The target is 12738_t:CDS:1, a short protein, or possibly one domain of a longer one, from the fungal genus Ambispora. The binder is a nanobody, and residues in both chains are numbered sequentially along the sequences shown.

Target sequence: MSDKTYNVLYKPDTPSSVIDKHEADFKAQGAKVVRNKLYKGLMVTMPEANFTVFSAQKDPHIDTIEADGEVKTQ

Starting nanobody: QVQLQESGGGLVQAGGSLRLSCAASGTTFSLLNMGWYRQAPGKERELVAGILSDGDTGYADSVKSRFTISRDNAKNTVYLQMNSLKPEDTAVYYCAAARRGSLVVAYWGQGTQVTVSS

Predicted structure:
């Protein structure tokens, strides 16, 4: 079992189109995705290797990434 | 159809060096974020090094200062220079690509074996 759950927190000024695209990309690979309705965030469950943490850490729209009790911030 | 083809793996003594190559076809290489992953027997596949389309790089702590990722957009190729190799580096090494702006790996290579003997 190599799936991890990531909580992706977006900056408040992030266009919804960016989040929509990320959500669609995750779902297209069979990830379990929950979109937060109270703040701009996605909770994603997928194999660790398929989530590009390196790219996510450099994304200008992402504030914080949390994975399995870890916090990775830009 | 996008294809990623690794080469350069093999058997090497501890302390030695290898250079892996990954040639990409069927897509606009300059728009890809590229990465090298590895999977040792009985372990999960893990990121080793990444290079963004703009050239920014990152490395796993276990390989920092020993491995260098680079890209040559004219040749549609990403490289992994592996120096000071340790038996712990023994794994199948996979080339991976994601489109710029994406958070998911879109393409994987077939893998190339690297074996480091003590």
């Amino acid at each position: 079992m190599s799936d991890k759950t990531y909580n992706v927190l977006y900056k408040p000024d992030t266009p919804s189109s960016v989040i929509d695209k990320h959500e669609a990309d995750f779902k297209a690979q069979g990830a379990k995705v929950v979109r937060n309705k109270l703040y701009k965030g996605l909770m994603v469950t997928m194999p660790e290797a398929n989530f590009t943490v390196f790219s996510a850490q450099k994304d200008p729209h992402i504030d914080t990434i949390e994975a399995d009790g870890e916090v990775k911030t830009q | 159809q996008v294809q990623l083809q690794e080469s350069g793996g093999g058997l090497v003594q501890a302390g030695g060096s290898l250079r892996l190559s990954c040639a990409a076809s069927g897509t606009t290489f300059s728009l890809l974020n590229m990465g090298w992953y590895r999977q040792a027997p009985g372990k999960e596949r893990e990121l080793v090094a990444g290079i963004l389309s703009d050239g920014d790089t990152g490395y796993a702590d276990s390989v920092k200062s020993r491995f260098t990722i680079s890209r040559d957009n004219a040749k549609n190729t990403v490289y992994l220079q592996m120096n000071s190799l340790k038996p712990e580096d023994t794994a199948v090494y996979y080339c991976a690509a994601a489109r710029r702006g994406s958070l998911v790996v879109a393409y994987w290579g077939q893998g190339t074996q690297v074996t480091v003997s003590s």

No binding has been measured here: the structures and the effects of every mutation are computed. The site on the target combines two helical stretches, one around His22, Asp25, Phe26 and Gln29 and the other from Ala49 to Lys58, with the loop residues Phe51 and Thr52 and a few neighbors such as Met46 and Ile62. It offers greasy surface, exposed aromatic rings and charges of both signs.

The starting nanobody meets this site mostly with CDR3. Its Leu103 sits among the target's His22, Phe26, Phe51, Ala56 and Ile62, and its backbone hydrogen-bonds to Thr52. Val104 lies against Asp25, Phe26, Gln29 and Met46, while Val105 covers Asn50 and Thr52 and makes backbone hydrogen bonds to Gln29 and Asn50. The backbone of Gly101 bonds to His22. From CDR2, Leu52 rests on Phe54, Ser55 and Lys58, and Asp56 forms a salt bridge with Lys58. Asn33 in CDR1 hydrogen-bonds to Ser55, and the framework residues Tyr37, Arg45 and Trp108 lean on Ala49. This design is the first incumbent.

The first mutant carries two neighboring CDR3 mutations, serine 102 to leucine and leucine 103 to isoleucine. Ser102 makes only slight contact with the target's Asp25, Thr52 and Ser55, whereas Leu103 is the central greasy contact described above. Predicted affinity is far lower, and the incumbent stays. The model no longer places the complex with confidence, so there are no new contacts to read. One possible reason is that isoleucine, branched closer to the backbone, fits leucine's pocket poorly, but leucine 102 may be equally to blame.

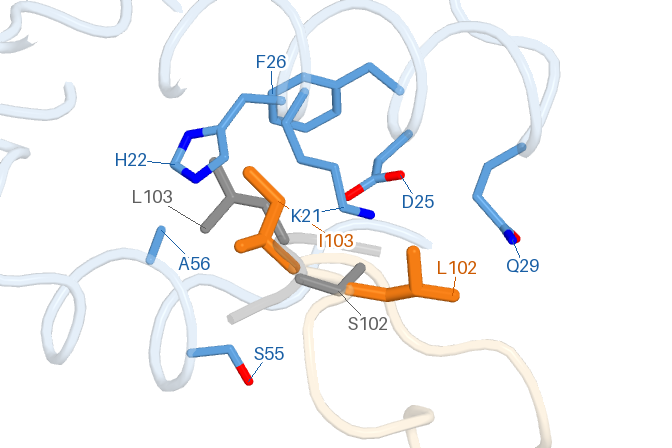
Close-up of serine 102 to leucine and leucine 103 to isoleucine, old side chains gray and new ones orange, near the target's His22, Asp25 and Phe26 in blue. Dashes in these pictures mark polar contacts in a single prediction; only those that persist from model to model count as bonds in the text.

The next mutant pairs glycine 50 to asparagine, in CDR2, with valine 105 to isoleucine, in CDR3. Gly50 has no side chain and only grazes the target's Phe54; Val105 covers the target's Asn50 and Thr52 and bonds through its backbone to Gln29 and Asn50. Predicted affinity is about the same, and the incumbent is kept. The binder's new Asn50 now lies against Phe54, and Ile105 keeps its side-chain contacts but loses the backbone bond to Gln29. Elsewhere, Trp108 gains a hydrogen bond to the target's Asn50, while Leu52 loses Ser55 and Leu103 loses Phe51. Gains and losses may simply cancel.

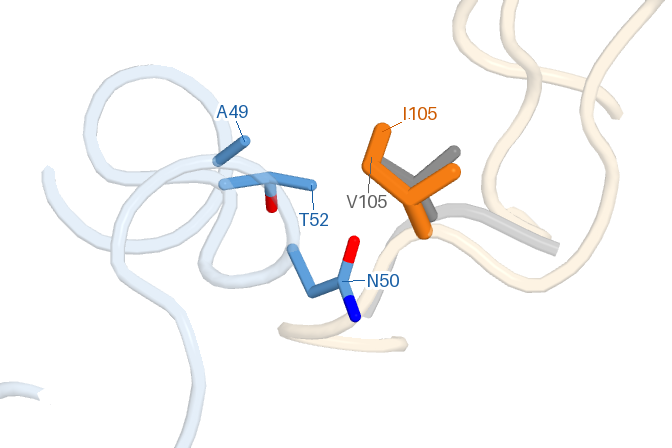
Close-up of valine 105 to isoleucine beside the target's Ala49, Asn50 and Thr52.

Now glycine 58 to leucine, in CDR2, is combined with leucine 103 to tyrosine. Gly58 barely reaches Phe54, and Leu103 holds its usual place among His22, Phe26, Phe51, Ala56 and Ile62. The mutant comes out behind in the prediction, so the incumbent remains. Again the model offers no trustworthy placement. Tyrosine is larger than leucine and carries a polar hydroxyl, which may not suit a greasy pocket, though the effect of leucine 58 cannot be separated.

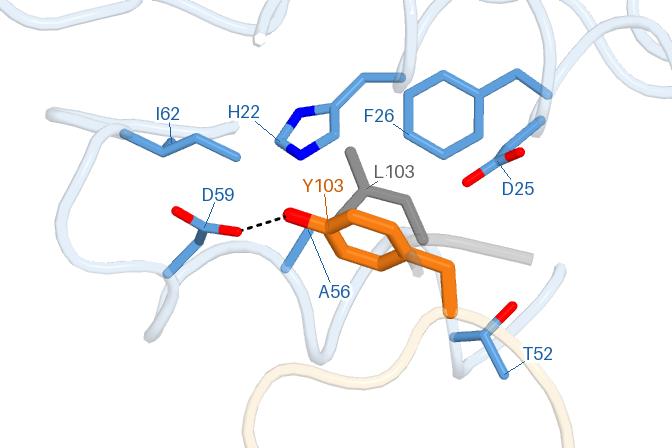
Close-up of leucine 103 to tyrosine near the target's His22, Phe26, Thr52, Ala56 and Ile62.

A single mutation follows: glycine 50 to tryptophan. As before, the glycine does little more than brush Phe54. This mutant comes out ahead in the prediction and becomes the incumbent. Trp50 lies against Phe54, and the binder's Asn33, Tyr37 and Leu47 now touch that ring too. Leu52 gives up Ser55 and Leu103 gives up Phe51, so the gain has a cost. The likely reason is that a broad aromatic side chain covers an exposed aromatic ring that glycine leaves open.

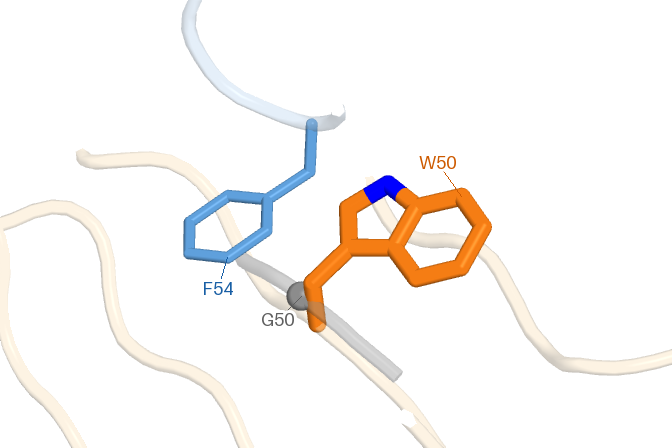
Close-up of glycine 50 to tryptophan beside the target's Phe54.

In the next mutant both CDR3 valines change, valine 104 to asparagine and valine 105 to tyrosine. Val104 sits against Asp25, Phe26 and Gln29; Val105 covers Asn50 and Thr52 and makes its two backbone hydrogen bonds. Predicted affinity drops sharply, and the incumbent with Trp50 stands. No confident arrangement of the complex survives. Asparagine brings polarity and tyrosine brings bulk where small greasy side chains sat, and either could be responsible.

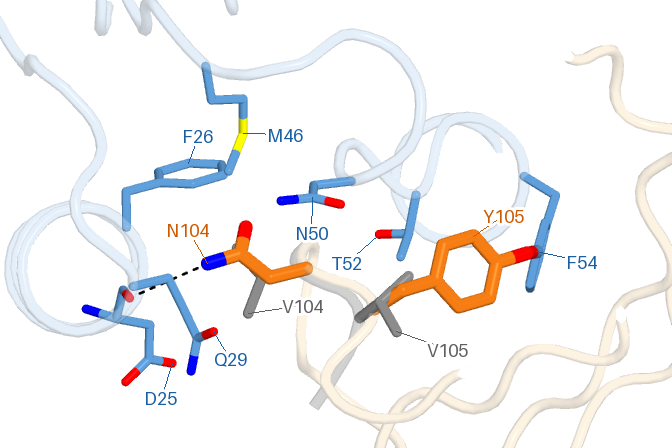
Close-up of valine 104 to asparagine and valine 105 to tyrosine near the target's Asp25, Phe26, Gln29, Asn50 and Thr52.

Attention moves to CDR1 with glycine 35 to phenylalanine. Gly35 sits close to Phe54 but hardly touches it. Predicted affinity decreases, and the incumbent is retained. Phe35 reaches Thr52, the binder's Asp54 forms a salt bridge with the target's Lys58, and Leu103 regains Phe51. Tyr37 shifts from Phe54 to Ala49, while Asn33 loses Phe54 and Arg45 loses Ala49. Phenylalanine's bulk probably disturbs the neighbors that surround Phe54, despite the contacts it adds.

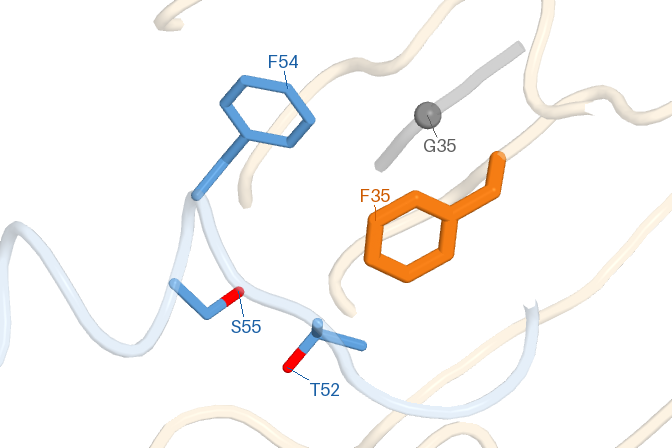
Close-up of glycine 35 to phenylalanine near the target's Thr52, Phe54 and Ser55.

Valine 104 to histidine is then tried alone, replacing the side chain that rests on Asp25, Phe26 and Gln29. The prediction puts this mutant far behind, and the incumbent does not change. The complex has no reliable modelled placement. Histidine is larger and more polar than valine, which is a plausible reason for the loss, and here no second mutation shares the blame.

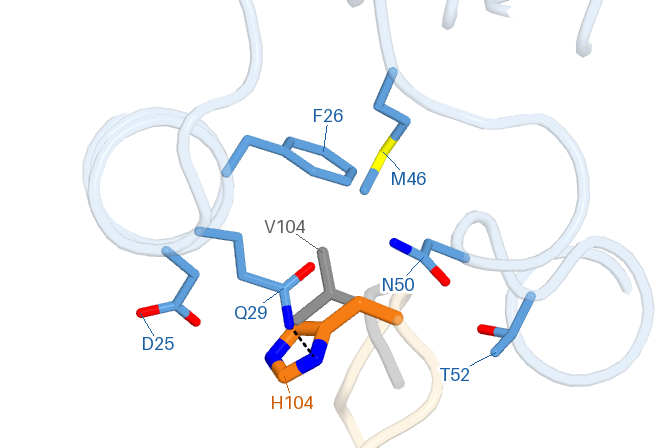
Close-up of valine 104 to histidine near the target's Asp25, Phe26, Gln29 and Met46.

Leucine 103 to glutamate and valine 104 to methionine come together next. The leucine fills the pocket formed by His22, Phe26, Ala56 and Ile62, and the valine covers Asp25, Phe26 and Gln29. Predicted affinity is much lower, leaving the incumbent in place. The model is again unsure how the partners meet. Placing a negative charge in a greasy pocket is the simplest explanation, but methionine's extra length may also matter.

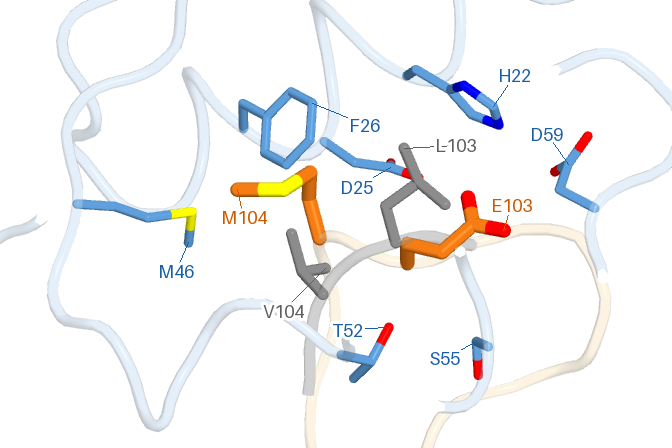
Close-up of leucine 103 to glutamate and valine 104 to methionine, laid onto the earlier design's pose, near the target's His22, Asp25, Phe26 and Thr52.

Another mutant joins leucine 52 to isoleucine, in CDR2, with glycine 101 to phenylalanine, in CDR3. Leu52 lies against Phe54 and Lys58, and Gly101 bonds to His22 through its backbone. The mutant falls behind in the prediction, so the incumbent continues. Both positions keep the contacts they had; the only listed loss is Arg45 against Ala49. The contacts do not account for the drop, and neither mutation can be singled out.

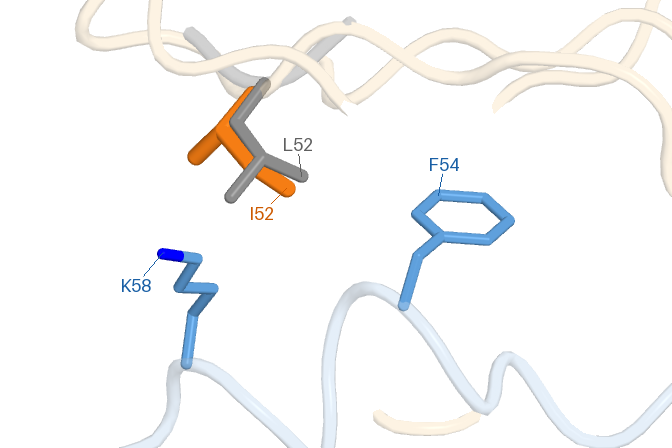
Close-up of leucine 52 to isoleucine beside the target's Phe54 and Lys58.

Serine 102 to glutamine comes alone. In the incumbent, Ser102 hydrogen-bonds to Asp25. Predicted affinity barely moves, and the incumbent is not replaced. Gln102 drops the bond to Asp25 but makes a backbone hydrogen bond to Thr52, and Tyr37 gains contact with Ala49. One polar contact seems to be traded for another.

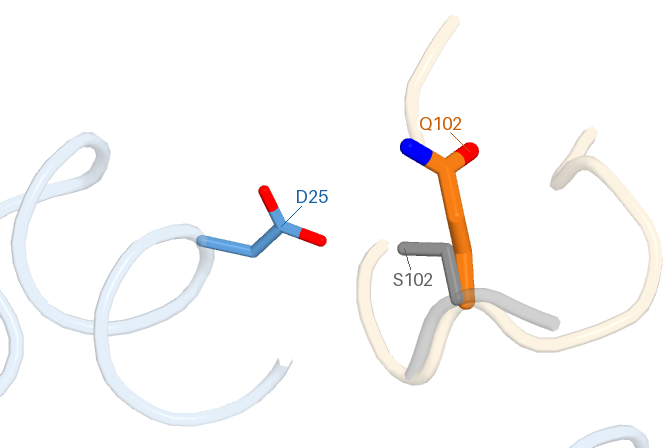
Close-up of serine 102 to glutamine near the target's Asp25.

The following mutant takes tryptophan 50 back to glycine and adds alanine 106 to serine. Trp50 covers Phe54, whereas Ala106 barely meets Gln29. Predicted affinity is lower, and the incumbent keeps its tryptophan. Without that side chain, the contacts of Asn33, Tyr37 and Leu47 with Phe54 also vanish, although Leu103 recovers Phe51. Serine 106 touches the target no more than alanine did. The exposed Phe54 is the likely reason, in line with the earlier gain from tryptophan alone, though serine's share is not isolated.

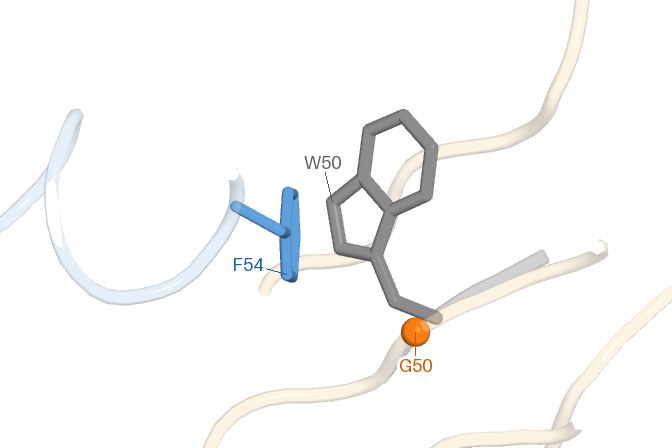
Close-up of tryptophan 50 to glycine beside the target's Phe54.

Two glycines change in the next mutant: glycine 58 to lysine and glycine 101 to glutamate. Gly58 has no steady contact with the target, while Gly101 makes its backbone bond to His22. Predicted affinity increases, and the mutant becomes the incumbent. The binder's Lys58 lies along Phe54, and Glu101 preserves the backbone bond. Trp50 adds contact with Thr52 and a hydrogen bond to Ser55; Asn33 and Tyr37 leave Phe54, Tyr37 settles on Ala49, and Arg45 leaves Ala49. Lysine's long side chain gives Phe54 more cover, a likely benefit, but the pair cannot be split on this evidence.

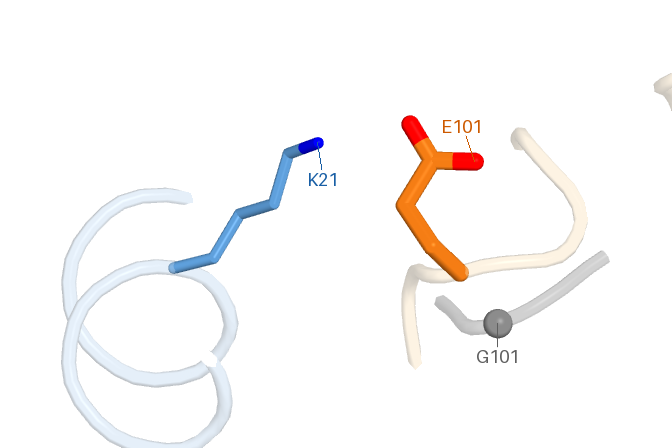
Close-up of glycine 101 to glutamate near the target's Lys21.

Arginine 99 to histidine and serine 102 to arginine are tested against this new incumbent. Arg99 forms a salt bridge with Asp25, to which Ser102 also hydrogen-bonds. The mutant comes out behind in the prediction, and the incumbent holds. His99 has no steady contact, while Arg102 takes over the salt bridge with Asp25 but also sits close to the target's Lys21, which has the same charge. Trp50 loses both Phe54 and its bond to Ser55. Repulsion from Lys21 may contribute, alongside the loss of Arg99.

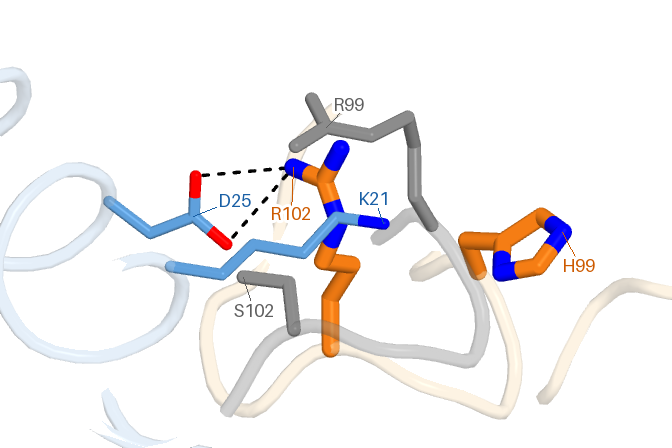
Close-up of arginine 99 to histidine and serine 102 to arginine near the target's Lys21 and Asp25.

Serine 102 to arginine is now made alone, with Arg99 left in place. Ser102 again starts with its hydrogen bond to Asp25. Predicted affinity still falls, and the incumbent survives. Arg102 forms a salt bridge with Asp25, but Arg99 loses its own, so one charged pair replaces another. Val105 regains its backbone bond to Gln29, and Val104 loses Asn50. That exchange shows why little is gained, but not why the prediction worsens.

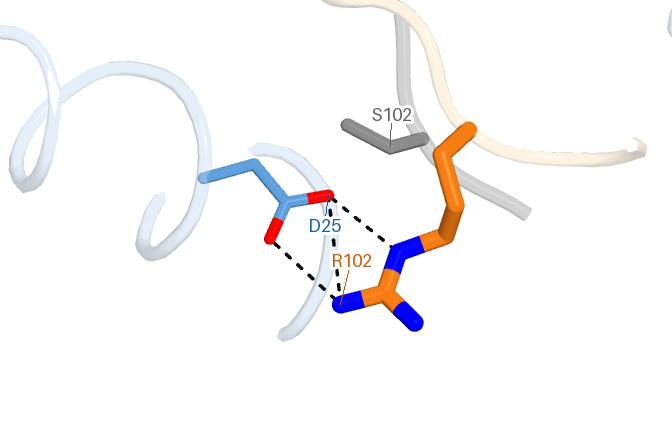
Close-up of serine 102 to arginine near the target's Asp25.

The same arginine returns with a different partner: glutamate 101 to glycine plus serine 102 to arginine. Glu101 contributes a backbone bond to His22, and Ser102 its hydrogen bond to Asp25. This time predicted affinity is higher, and the mutant becomes the incumbent. Gly101 keeps the backbone bond, while Arg102 pairs with Asp25 and lies against Lys21. Arg99 still loses its salt bridge, just as with the arginine alone, so the contacts explain little. With Arg102 present, glycine 101 is better than glutamate in the prediction; perhaps the neighboring negative charge competes for the arginine. Whether glycine alone would do as well is untested.

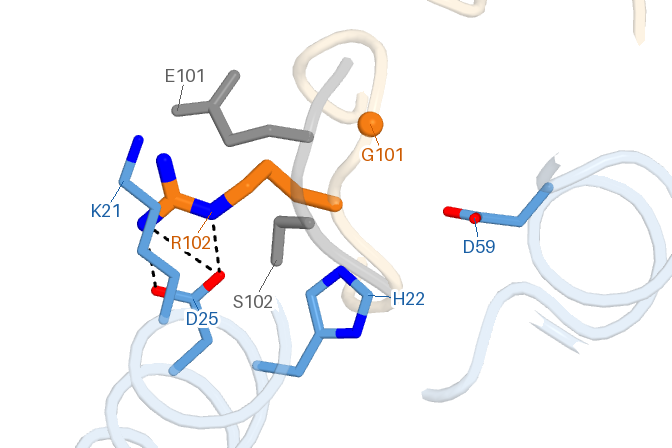
Close-up of glutamate 101 to glycine and serine 102 to arginine near the target's Lys21, His22 and Asp25.

The next pair is leucine 103 to arginine and valine 104 to isoleucine. Leu103 fills its pocket of His22, Phe26, Phe51, Ala56 and Ile62, and Val104 covers Asp25, Phe26 and Gln29. Predicted affinity is far lower, so the incumbent stays. No dependable placement remains. A charged side chain is a poor match for the greasy pocket, which probably matters, though isoleucine's added bulk is not ruled out.

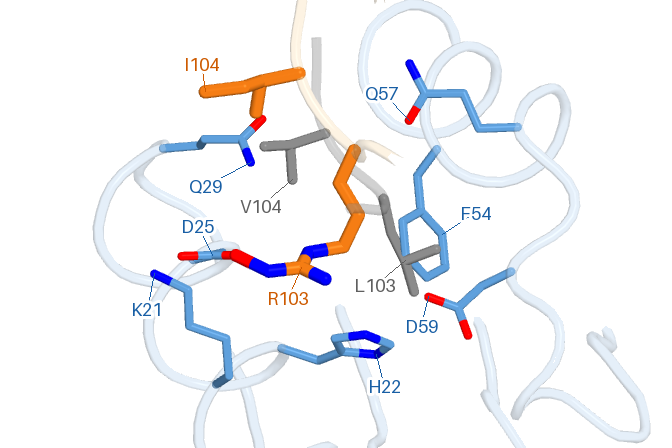
Close-up of leucine 103 to arginine and valine 104 to isoleucine near the target's His22, Asp25 and Gln29.

Leucine 52 to isoleucine reappears, now with aspartate 56 to asparagine. Leu52 touches Phe54, Ser55 and Lys58; Asp56 lies against Phe54 and holds a salt bridge with the target's Lys58. The prediction ranks the mutant lower, and the incumbent is unchanged. Ile52 keeps all three contacts, and Asn56 keeps Phe54 but not the salt bridge. Glu44 gains a hydrogen bond to the backbone of Met1, which does not make up the difference. Removing the charge that faces Lys58 is the likely reason, with isoleucine's part unresolved.

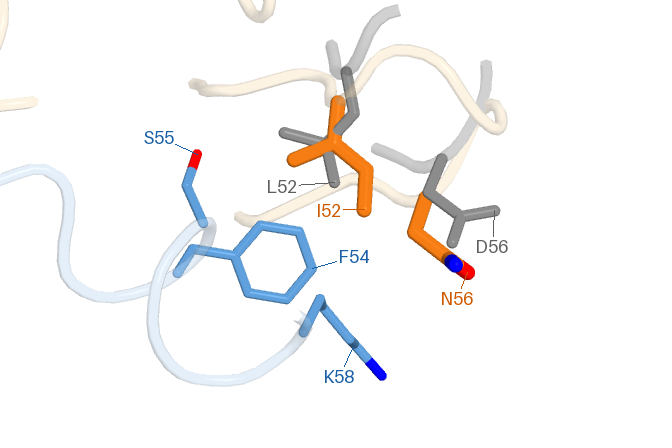
Close-up of leucine 52 to isoleucine and aspartate 56 to asparagine near the target's Phe54, Ser55 and Lys58.

Valine 104 to histidine is tried again, on the improved background. The valine still covers Asp25, Phe26 and Gln29. Once more predicted affinity is far lower, and the incumbent remains. This time the contacts can be read: His104 keeps Asp25 and Gln29 but loses Phe26, Leu103 loses Phe51, and Val105 loses its backbone bond to Gln29. The more polar histidine appears to give up greasy contact here.

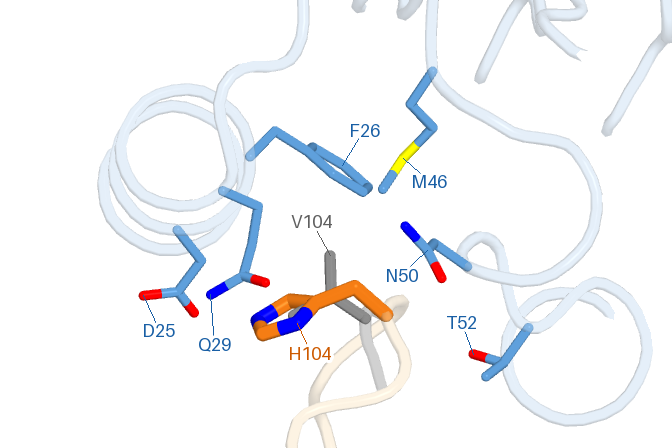
Close-up of valine 104 to histidine on the later design, near the target's Asp25, Phe26 and Gln29.

Alanine 106 to proline, near the end of CDR3, changes a residue that only skims Gln29. The mutant lands far behind in the prediction, and the incumbent is kept. Pro106 makes the same faint contact, so the interface itself offers no explanation. Proline's rigid ring may alter the shape of the loop that carries Leu103, Val104 and Val105.

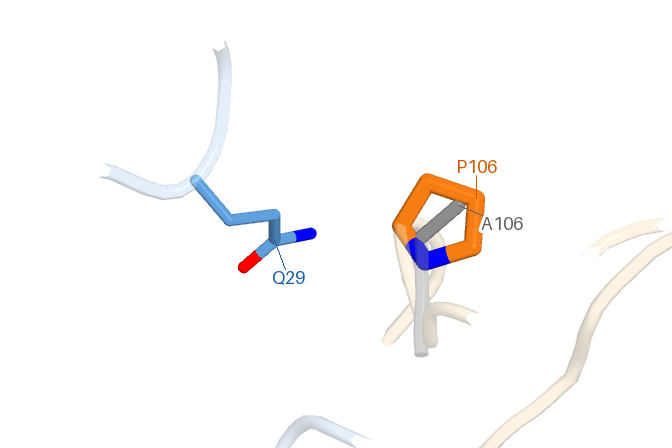
Close-up of alanine 106 to proline near the target's Gln29.

The best design overall is therefore the incumbent that joined glycine 101 with arginine 102. It differs from the starting nanobody by glycine 50 to tryptophan, glycine 58 to lysine and serine 102 to arginine, and its predicted affinity is far higher than the start's.

Final nanobody: QVQLQESGGGLVQAGGSLRLSCAASGTTFSLLNMGWYRQAPGKERELVAWILSDGDTKYADSVKSRFTISRDNAKNTVYLQMNSLKPEDTAVYYCAAARRGRLVVAYWGQGTQVTVSS

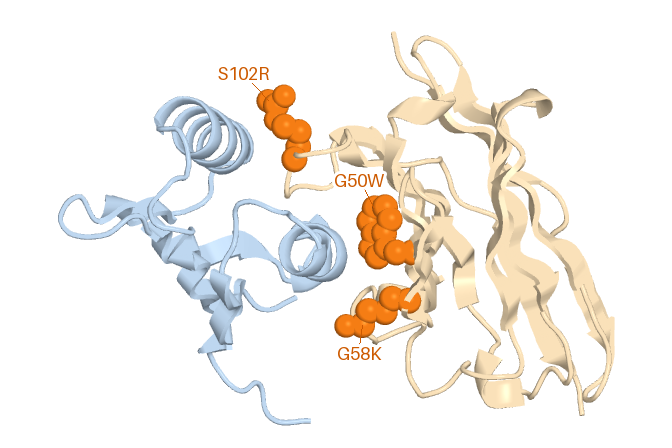
The whole final complex, target pale blue and binder pale orange, with the side chains that differ from the start shown as orange spheres.

For a binder at this site, the predictions favor a greasy CDR3 center. Leucine at 103 suits the pocket around His22, Phe26 and Ile62; isoleucine, tyrosine, glutamate and arginine all rank lower there, though always with a second mutation. Valine at 104 is the firmest requirement, since histidine alone is far worse on two backgrounds. Valine 105 tolerates isoleucine in one neutral pair, and alanine 106 should not become proline.

Phe54 wants cover. Tryptophan at 50 has the clearest support, while lysine at 58 is promising but was never tested apart from glutamate 101. Glycine 35 is best left small. Leucine 52 is the safer choice over isoleucine, and aspartate 56 is worth keeping opposite the target's Lys58, although both lessons rest on paired mutations.

Near Asp25, the polar residues serine and glutamine at 102 are nearly interchangeable in the one background where they were compared. Arginine is favored only beside glycine 101, not beside glutamate. The broader advice is to match greasy surface with compact greasy side chains, cover Phe54 broadly, and check that a new charge adds a partner rather than taking one from a neighbor.